The surface this antibody Fv covers is built from leucine-rich strands and a short stretch of helix, bordered by loops that carry arginines and glycines. It belongs to a YwqK family toxin-antitoxin system antitoxin from Verrucomicrobiales, and the sequence shown may be a single domain of that protein. All structures and binding outcomes here are computed, and none is measured.

Target sequence: MKRYQLITCFLLLLGVAAPLRADSFIMEADTRKKLYRWDGTYLSSYSNGRKLFKWDGQYISHYSNGRKLYRWDGIYLAAYGNGRKLHKWDGKHVMSYGNGRKLFKWEGQDVKAYGNGRKLLRTEGVIPVALVIALVTGQI

Starting Fv: VH: EVTLKESGPALVKPTQTLTLTCTFSGFSINGGIADDGWIRQPPGKALEWLANITFFDHKYYNPSLKNRLTISKDTSKNQVVLTMTNMDPVDTATYYCARMRFDGNDVWGQGTMVTVSS VL: DIQMTQSPSSLSASVGDRVTITCLASEDIKNYLAWYQQKPGKAPKLLIYAYSIKESGVPSRFSGSGSGTDYTLTISSLQPEDFATYYCQQDKKYPWTFGGGTKVEIK

Backbone model:
């Protein structure tokens, strides 16, 4: 019967704080120094807690004024205003859109320079790849 | 596009402190992961790396210069600054600033000639 | 410190020649190697980074190769504009170090 399920959901809403969700982080790869915190909606500076960017599943927006900056479709990072494609993602690499040159690669939780494999960033937890791409390419 | 321009004195007397400034134009010094640094070249000689400041604000110095160097960023002025103490005639060189990205696309200033003489 | 031994220190060549410049590192630099071209009175220009990746706009006659401690810049058919001094540089670990340079002169 369905009535018992409704009472259970109602009791959960009335008296229970949502389970603690572990935040995710973007770090310096070598030192593990935390640079940014990801809370499921906002990318914030770790050092002072200021919210910097919002992610809604499709757009990266500036927190302070809500202005959309970039669009993500699962493959391309594009400028919002004119739709110009900037970078391409193949599941492991970020490439320049214009010439297809591989720029950065993901190995596990590490983001590395493609050519020499220098470790640049490390992630802890699940973070939208579009945010990490935008950061490492200098878009944000 | 990013451009870099070195500025500072063309002449310095021995023992004086040299201060060089690298000004970024067309791009924020905080934009993207890159290393910014200084390289010098004595007349007719090879390039010598002096110092870097990383995107993460880690500072690295050529140890042969015996703690004479200080590198810093001034983000409000979009600048990287090098200070070199106790200048000597052997420090006469062209001084370059450079931004080195990990995806190629490094940028060098035109260089500034610094002569150290009494 | 990682020492970079570049050879030859100079060479004379004719237009159309194949030119090879070598760089030997004192320890494994794991492809952390760049090649620069410098013309008189100008700043160095990046040709090759990550030992073999050509910078945008670099002619196809330039190529980089090597591994470990041994790296090579090759110019397959020398052109008049290629007469310059060439430097290798390691960025494996600090301090970053340059080779002594190779001056390529017209014969």
């Amino acid at each position: 019967m369905k009535r018992y399920q409704l009472i259970t959901c109602f009791l959960l809403l009335l008296g229970v704080a949502a389970p603690l969700r572990a935040d995710s982080f973007i770090m310096e790869a070598d030192t593990r120094k935390k640079l940014y915190r990801w809370d499921g909606t906002y990318l914030s500076s770790y050092s002072n807690g200021r919210k910097l960017f919002k992610w809604d599943g499709q757009y990266i927006s500036h927190y302070s004024n809500g202005r959309k900056l970039y669009r993500w479709d699962g493959i391309y990072l594009a400028a919002y205003g004119n739709g110009r494609k900037l970078h391409k993602w193949d599941g492991k690499h970020v490439m320049s859109y214009g010439n297809g040159r591989k720029l950065f690669k993901w190995e596990g939780q590490d983001v590395k320079a493609y050519g020499n494999g220098r470790k640049l960033l490390r992630t802890e937890g699940v973070i939208p790849v579009a945010l990490v791409i935008a950061l490492v390419t200098g878009q944000i | 596009e990013v451009t870099l321009k070195e500025s500072g004195p063309a002449l310095v007397k021995p023992t004086q402190t040299l201060t060089l400034t690298c000004t970024f134009s067309g791009f924020s010094i905080n934009g993207g992961i890159a290393d910014d640094g200084w390289i010098r070249q004595p007349p007719g000689k090879a390039l010598e790396w002096l110092a870097n400041i990383t995107f993460f604000d880690h500072k690295y110095y050529n140890p042969s210069l015996k703690n004479r160097l200080t590198i810093s960023k001034d983000t409000s002025k979009n600048q990287v600054v090098l200070t070199m103490t106790n200048m000597d005639p052997v420090d006469t060189a062209t001084y370059y600033c450079a931004r080195m990205r990990f995806d190629g696309n490094d940028v060098w200033g035109q260089g500034t000639m610094v002569t150290v003489s009494s | 410190d990682i020492q970079m031994t570049q050879s030859p220190s100079s060479l004379s060549a004719s237009v159309g020649d194949r030119v090879t410049i070598t760089c030997l590192a004192s320890e494994d630099i794991k492809n952390y190697l760049a090649w620069y071209q410098q013309k008189p009175g100008k700043a160095p220009k990046l040709l090759i980074y990550a030992y073999s990746i050509k910078e945008s706009g670099v002619p196809s006659r330039f190529s980089g190769s090597g591994s470990g401690t041994d790296y090579t810049l090759t110019i397959s058919s020398l052109q008049p504009e290629d007469f310059a001094t060439y430097y290798c540089q390691q960025d494996k670990k600090y301090p970053w170090t340059f080779g002594g340079g190779t001056k390529v002169e017209i014969k």

Binder residues carry the prefix H: or L: for the heavy or light chain, and unprefixed residues belong to the target. Numbering runs sequentially along each chain. Each candidate is made from, and compared with, the best design so far, called the parent sequence.

The mutation L:Y49E is predicted to weaken binding. The framework tyrosine only grazes Arg101, and although glutamate could in principle pair with that arginine, the candidate has no reliable modelled pose to show such a pairing.

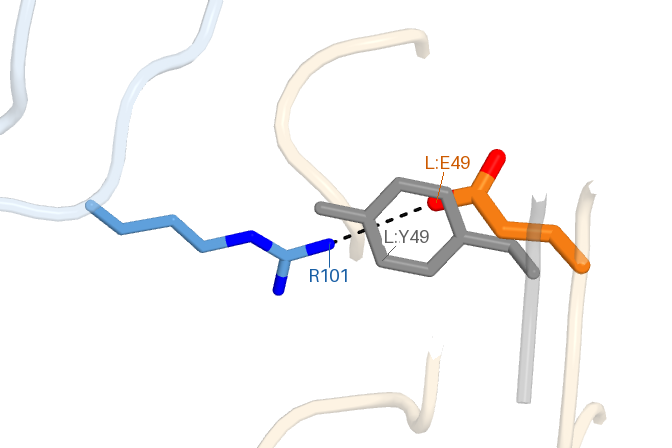
L:Y49E beside target Arg101, with the old side chain in gray, the new one in orange and the target in blue. Each close-up shows one of several predicted models, with close polar atoms joined by dashes; some don't hold up in repeat predictions, and the text doesn't count them.

A candidate combining H:F102I and L:I29V ranks worse. In the parent sequence, H:Phe102 of CDR-H3 rests against Arg118 and Leu120, while L:Ile29 has no lasting contact with the target. Disturbed packing is a plausible cause, but the new complex is uncertain and the two effects cannot be separated.

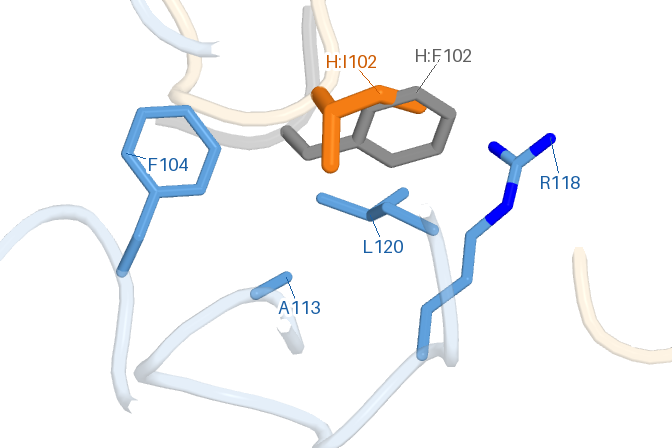
H:F102I with target Phe104, Ala113, Arg118 and Leu120.

With L:N31E in CDR-L1, the Fv is predicted to bind worse. The asparagine merely brushes Asn116 and the glutamate cannot be placed with confidence, so the contacts leave this result unexplained.

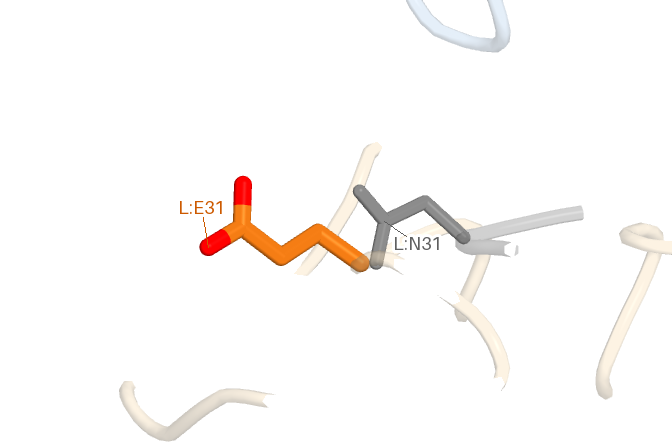
L:N31E, with no target residue near enough to be drawn.

At the neighboring position, L:Y32F is predicted to strengthen binding and enters the parent sequence. Both rings lie against the loop residues Asn116 and Arg118. This suggests that the hydroxyl is dispensable, though the unchanged contacts do not show why removing it helps.

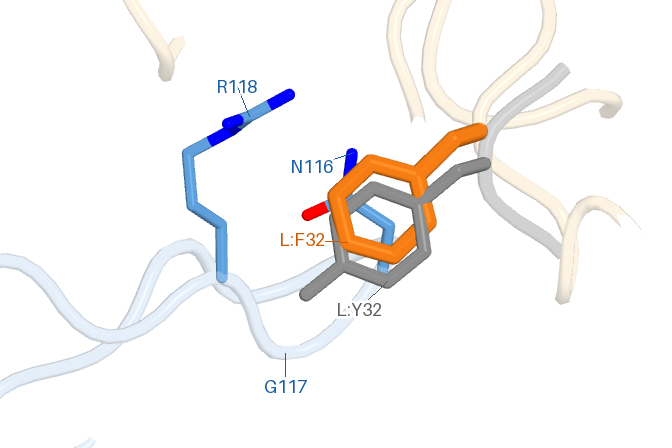
L:Y32F with target Asn116, Gly117 and Arg118.

The CDR-H2 mutation H:F55M ranks far worse. Phenylalanine lightly touches Leu35 and Tyr36, whereas methionine holds no steady contact, although H:Ile33 gains packing against Leu120. So little lost contact hardly explains the drop, and the ring may also help shape its own loop.

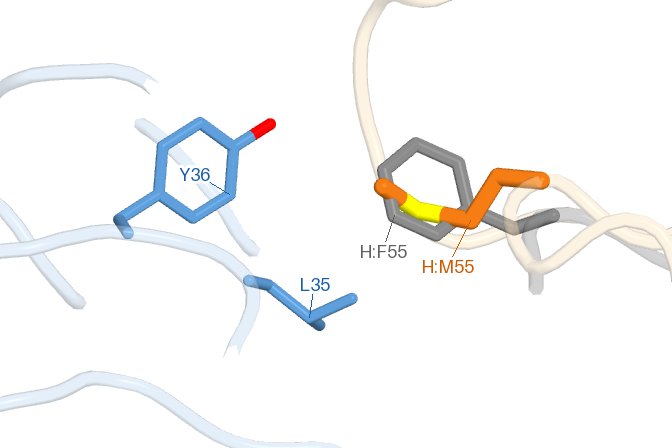
H:F55M with target Leu35 and Tyr36.

Pairing H:F102I with L:D91E is predicted to weaken binding greatly. Both original residues engage Arg118: the phenylalanine by packing, and L:Asp91 of CDR-L3 through a salt bridge and a backbone hydrogen bond. Glutamate keeps the charge but lengthens the side chain. Altering both partners of one arginine may be too disruptive, though no dependable pose confirms this.

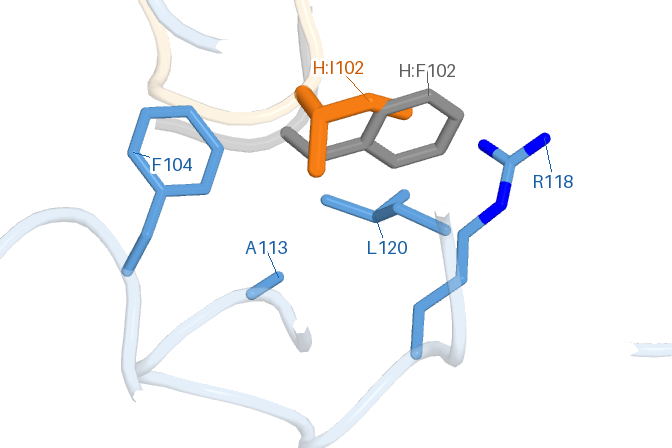
H:F102I among target Phe104, Ala113, Arg118 and Leu120.

The candidate carrying H:F56H is predicted to bind far worse. H:Phe56 of CDR-H2 sits against the strand residues Glu28, Leu35 and Leu121, and with histidine the binding arrangement becomes uncertain. A smaller, more polar ring is probably a poor match for the leucines.

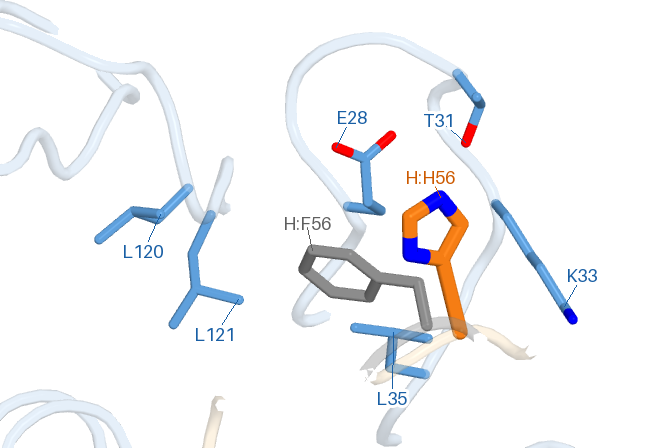
H:F56H with target Glu28, Leu35, Leu121 and their neighbors.

Together, H:F102P and L:F32Y rank better, and both are carried forward. Proline keeps the Leu120 contact but gives up Arg118, while the restored tyrosine still lies against Asn116 and Arg118. L:Asp91 loses its bonds to Arg118, and target Arg101 gains packing from L:Tyr49 and a salt bridge from L:Glu55. Because this candidate differs from the start only by proline, its advantage over the start belongs to that residue, which may restrain CDR-H3 in a suitable shape.

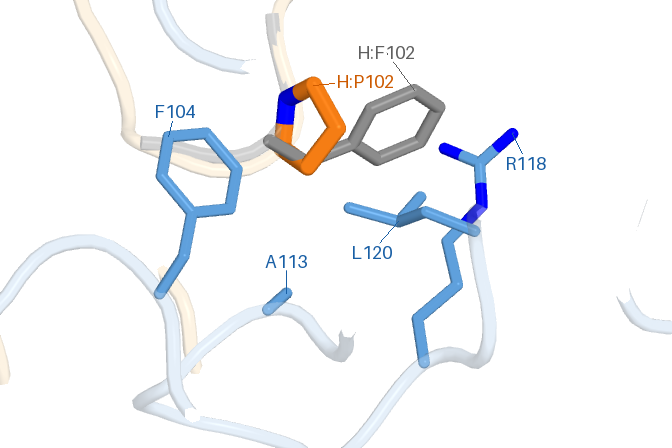
H:F102P with target Phe104, Ala113, Arg118 and Leu120.

On this new parent sequence, L:Y32Q is predicted to weaken binding. Glutamine still meets Asn116 but no longer Arg118, and the L:Tyr49 packing and L:Glu55 salt bridge at Arg101 disappear. Since both tyrosine and phenylalanine reach Arg118, a broad aromatic face appears to suit that arginine better than a flexible amide.

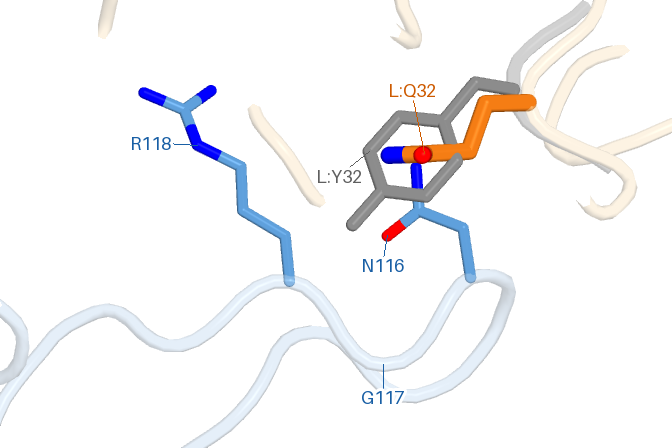
L:Y32Q with target Asn116, Gly117 and Arg118.

H:H58E, in CDR-H2, ranks far worse. Histidine both touches Glu28 and hydrogen bonds to it, whereas glutamate brings a second negative charge close to that residue. Repulsion is the likely cause, and the salt bridge from L:Glu55 to Arg101 is lost as well.

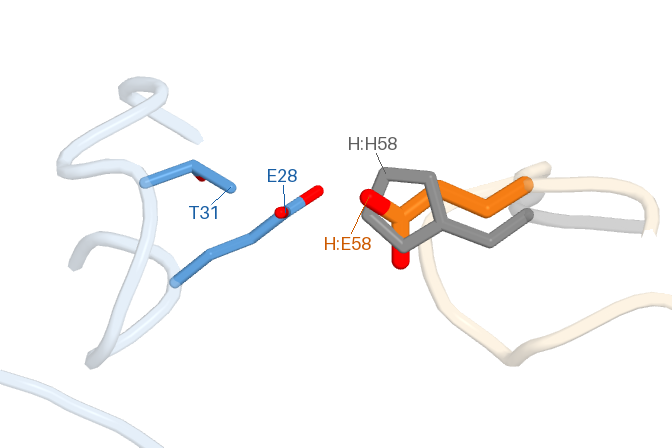
H:H58E with target Glu28 and Thr31.

Introducing H:G32N into CDR-H1 is predicted to weaken binding sharply. Glycine skims Leu135, Gly138 and Ile140, and asparagine skims only the latter two. Elsewhere, L:Tyr49 and L:Glu55 lose their interactions with Arg101. A side chain here may alter the loop or tilt the Fv, with consequences across the interface.

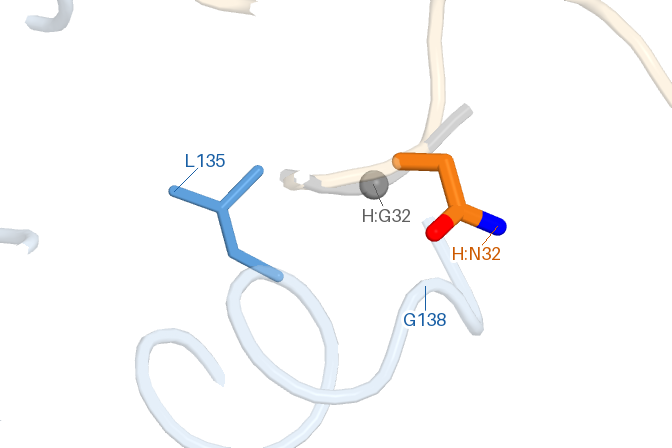
H:G32N with target Leu135 and Gly138.

The candidate with H:G31S and L:Y51A is predicted to bind better and becomes the parent sequence. Where H:Gly31 only grazes Gly138 and Ile140, serine forms a hydrogen bond to the backbone of Gly138. Neither L:Tyr51 nor its alanine replacement in CDR-L2 makes steady target contact. The new bond is a plausible explanation, but neither mutation is tested alone.

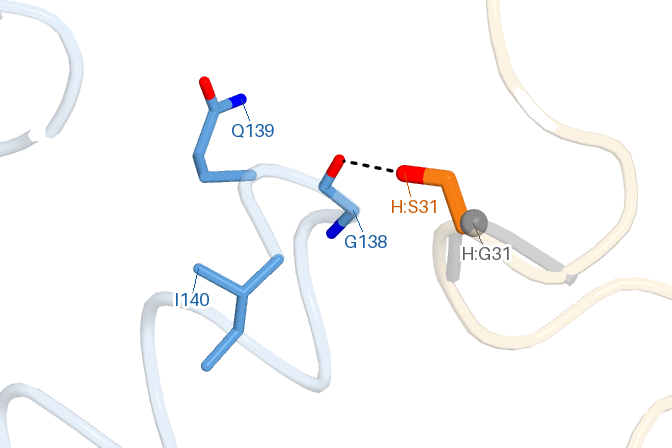
H:G31S with target Gly138, Gln139 and Ile140.

Combining H:D35W with H:N105F gives a candidate that ranks far worse. Tryptophan replaces the CDR-H1 salt bridge to Arg118 with packing against Arg118 and Leu120, and phenylalanine loses the asparagine's faint contact with Arg101. H:Ile33 and H:Arg101 find new contacts, but H:His58, H:Pro102 and H:Asp103 lose packing against Glu28, Leu120 and Leu103, respectively. The added bulk seems to reseat the heavy chain without making up for the lost charge pair.

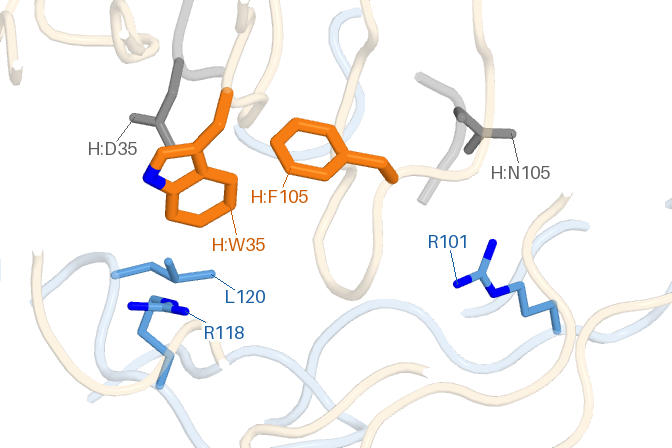
H:D35W and H:N105F with target Arg101, Arg118 and Leu120.

With H:F56K and L:N31L, binding is predicted to be much weaker. The parent sequence has a ring against Glu28, Leu35 and Leu121 and an asparagine barely reaching Asn116, while the candidate yields no trustworthy pose. Lysine could complement Glu28, but its charge probably suits the leucines poorly. The light-chain mutation may also contribute.

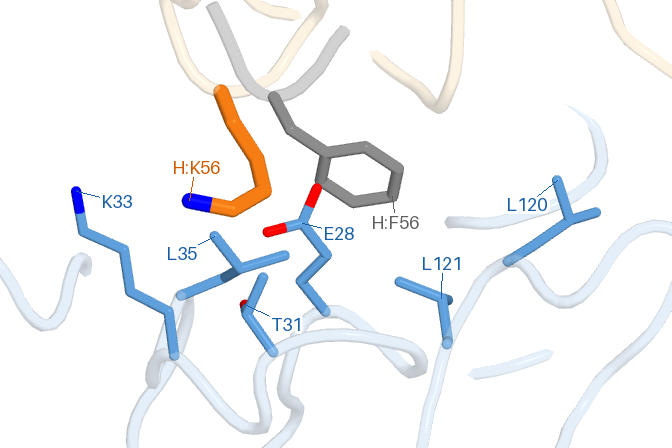
H:F56K with target Glu28, Lys33, Leu35, Leu121 and nearby residues.

The pair H:F56Y and H:D103N ranks far worse. Tyrosine retains Glu28 and Leu35 but loses Leu121, while asparagine in CDR-H3 lies against Leu103 and Phe104 just as aspartate does. Also lost are the packing of H:His58 against Glu28 and the hydrogen bonds from H:Arg101 to the Val136 backbone and from L:Tyr49 to target Arg101. The added hydroxyl, the removed charge or both could be responsible.

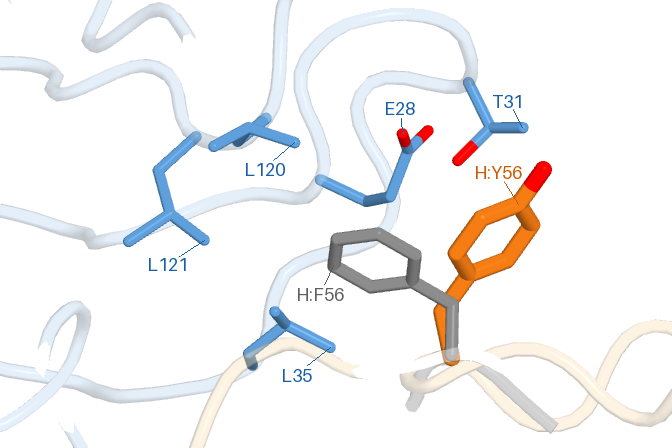
H:F56Y with target Glu28, Thr31, Leu35, Leu120 and Leu121.

An Fv carrying H:I33N is predicted to bind far worse. The CDR-H1 isoleucine nestles against Leu120 and Leu121, and the asparagine variant cannot be positioned reliably. An amide would probably give up water here without finding a hydrogen-bonding partner among the leucine side chains.

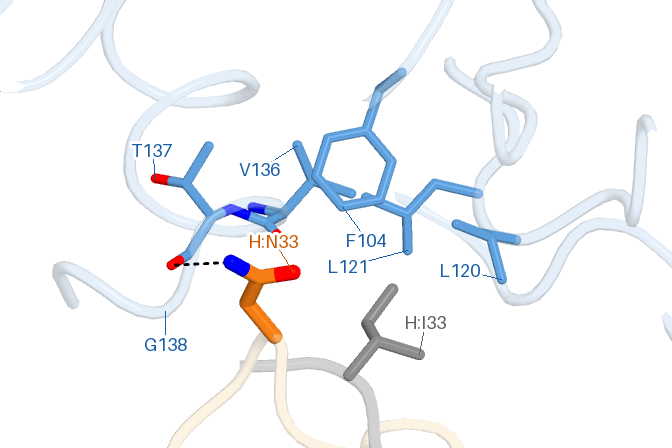
H:I33N with target Phe104, Leu120, Leu121, Val136, Thr137 and Gly138.

The best design overall carries H:G31S, H:F102P and L:Y51A, with L:Tyr32 as in the start. It ranks far better than the starting Fv, and its interface is predicted with moderate confidence.

Final Fv: VH: EVTLKESGPALVKPTQTLTLTCTFSGFSINSGIADDGWIRQPPGKALEWLANITFFDHKYYNPSLKNRLTISKDTSKNQVVLTMTNMDPVDTATYYCARMRPDGNDVWGQGTMVTVSS VL: DIQMTQSPSSLSASVGDRVTITCLASEDIKNYLAWYQQKPGKAPKLLIYAASIKESGVPSRFSGSGSGTDYTLTISSLQPEDFATYYCQQDKKYPWTFGGGTKVEIK

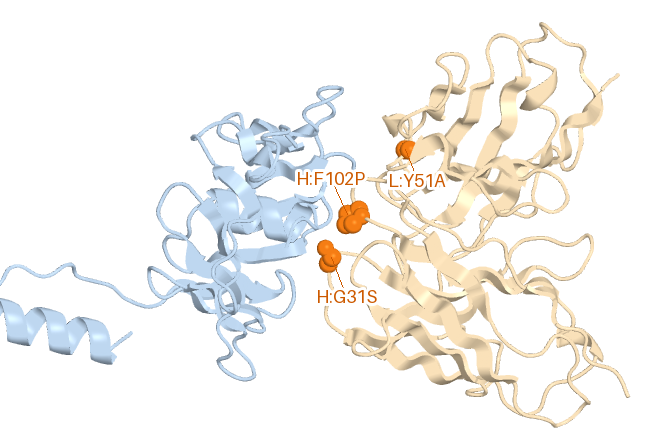
The whole final complex, with the target in pale blue, the binder in pale orange and the side chains that differ from the start as orange spheres.

The predictions favor a binder that covers Leu35, Leu120 and Leu121 with nonpolar side chains, supplied here by H:Ile33, H:Phe56 and H:Pro102. Around that patch they favor complementary partners for the target's charges: H:Asp35 for Arg118, H:His58 for Glu28, and L:Tyr49 with L:Glu55 for Arg101. An aromatic ring at L:32 suits Asn116 and Arg118, with phenylalanine ranking above tyrosine beside H:Phe102 but untested beside H:Pro102. Near Gly138, the preferred residues are small, with H:Ser31 offering a hydrogen bond and H:Gly32 no side chain at all.

The same predictions argue against polar replacements on the leucine patch, a negative charge facing Glu28, and giving up the rings of H:Phe55 or L:Tyr49. Bulky aromatics at H:35 and H:105 are also disfavored, at least together. Even residues that scarcely touch this target call for care, since replacing them can carry a large predicted cost.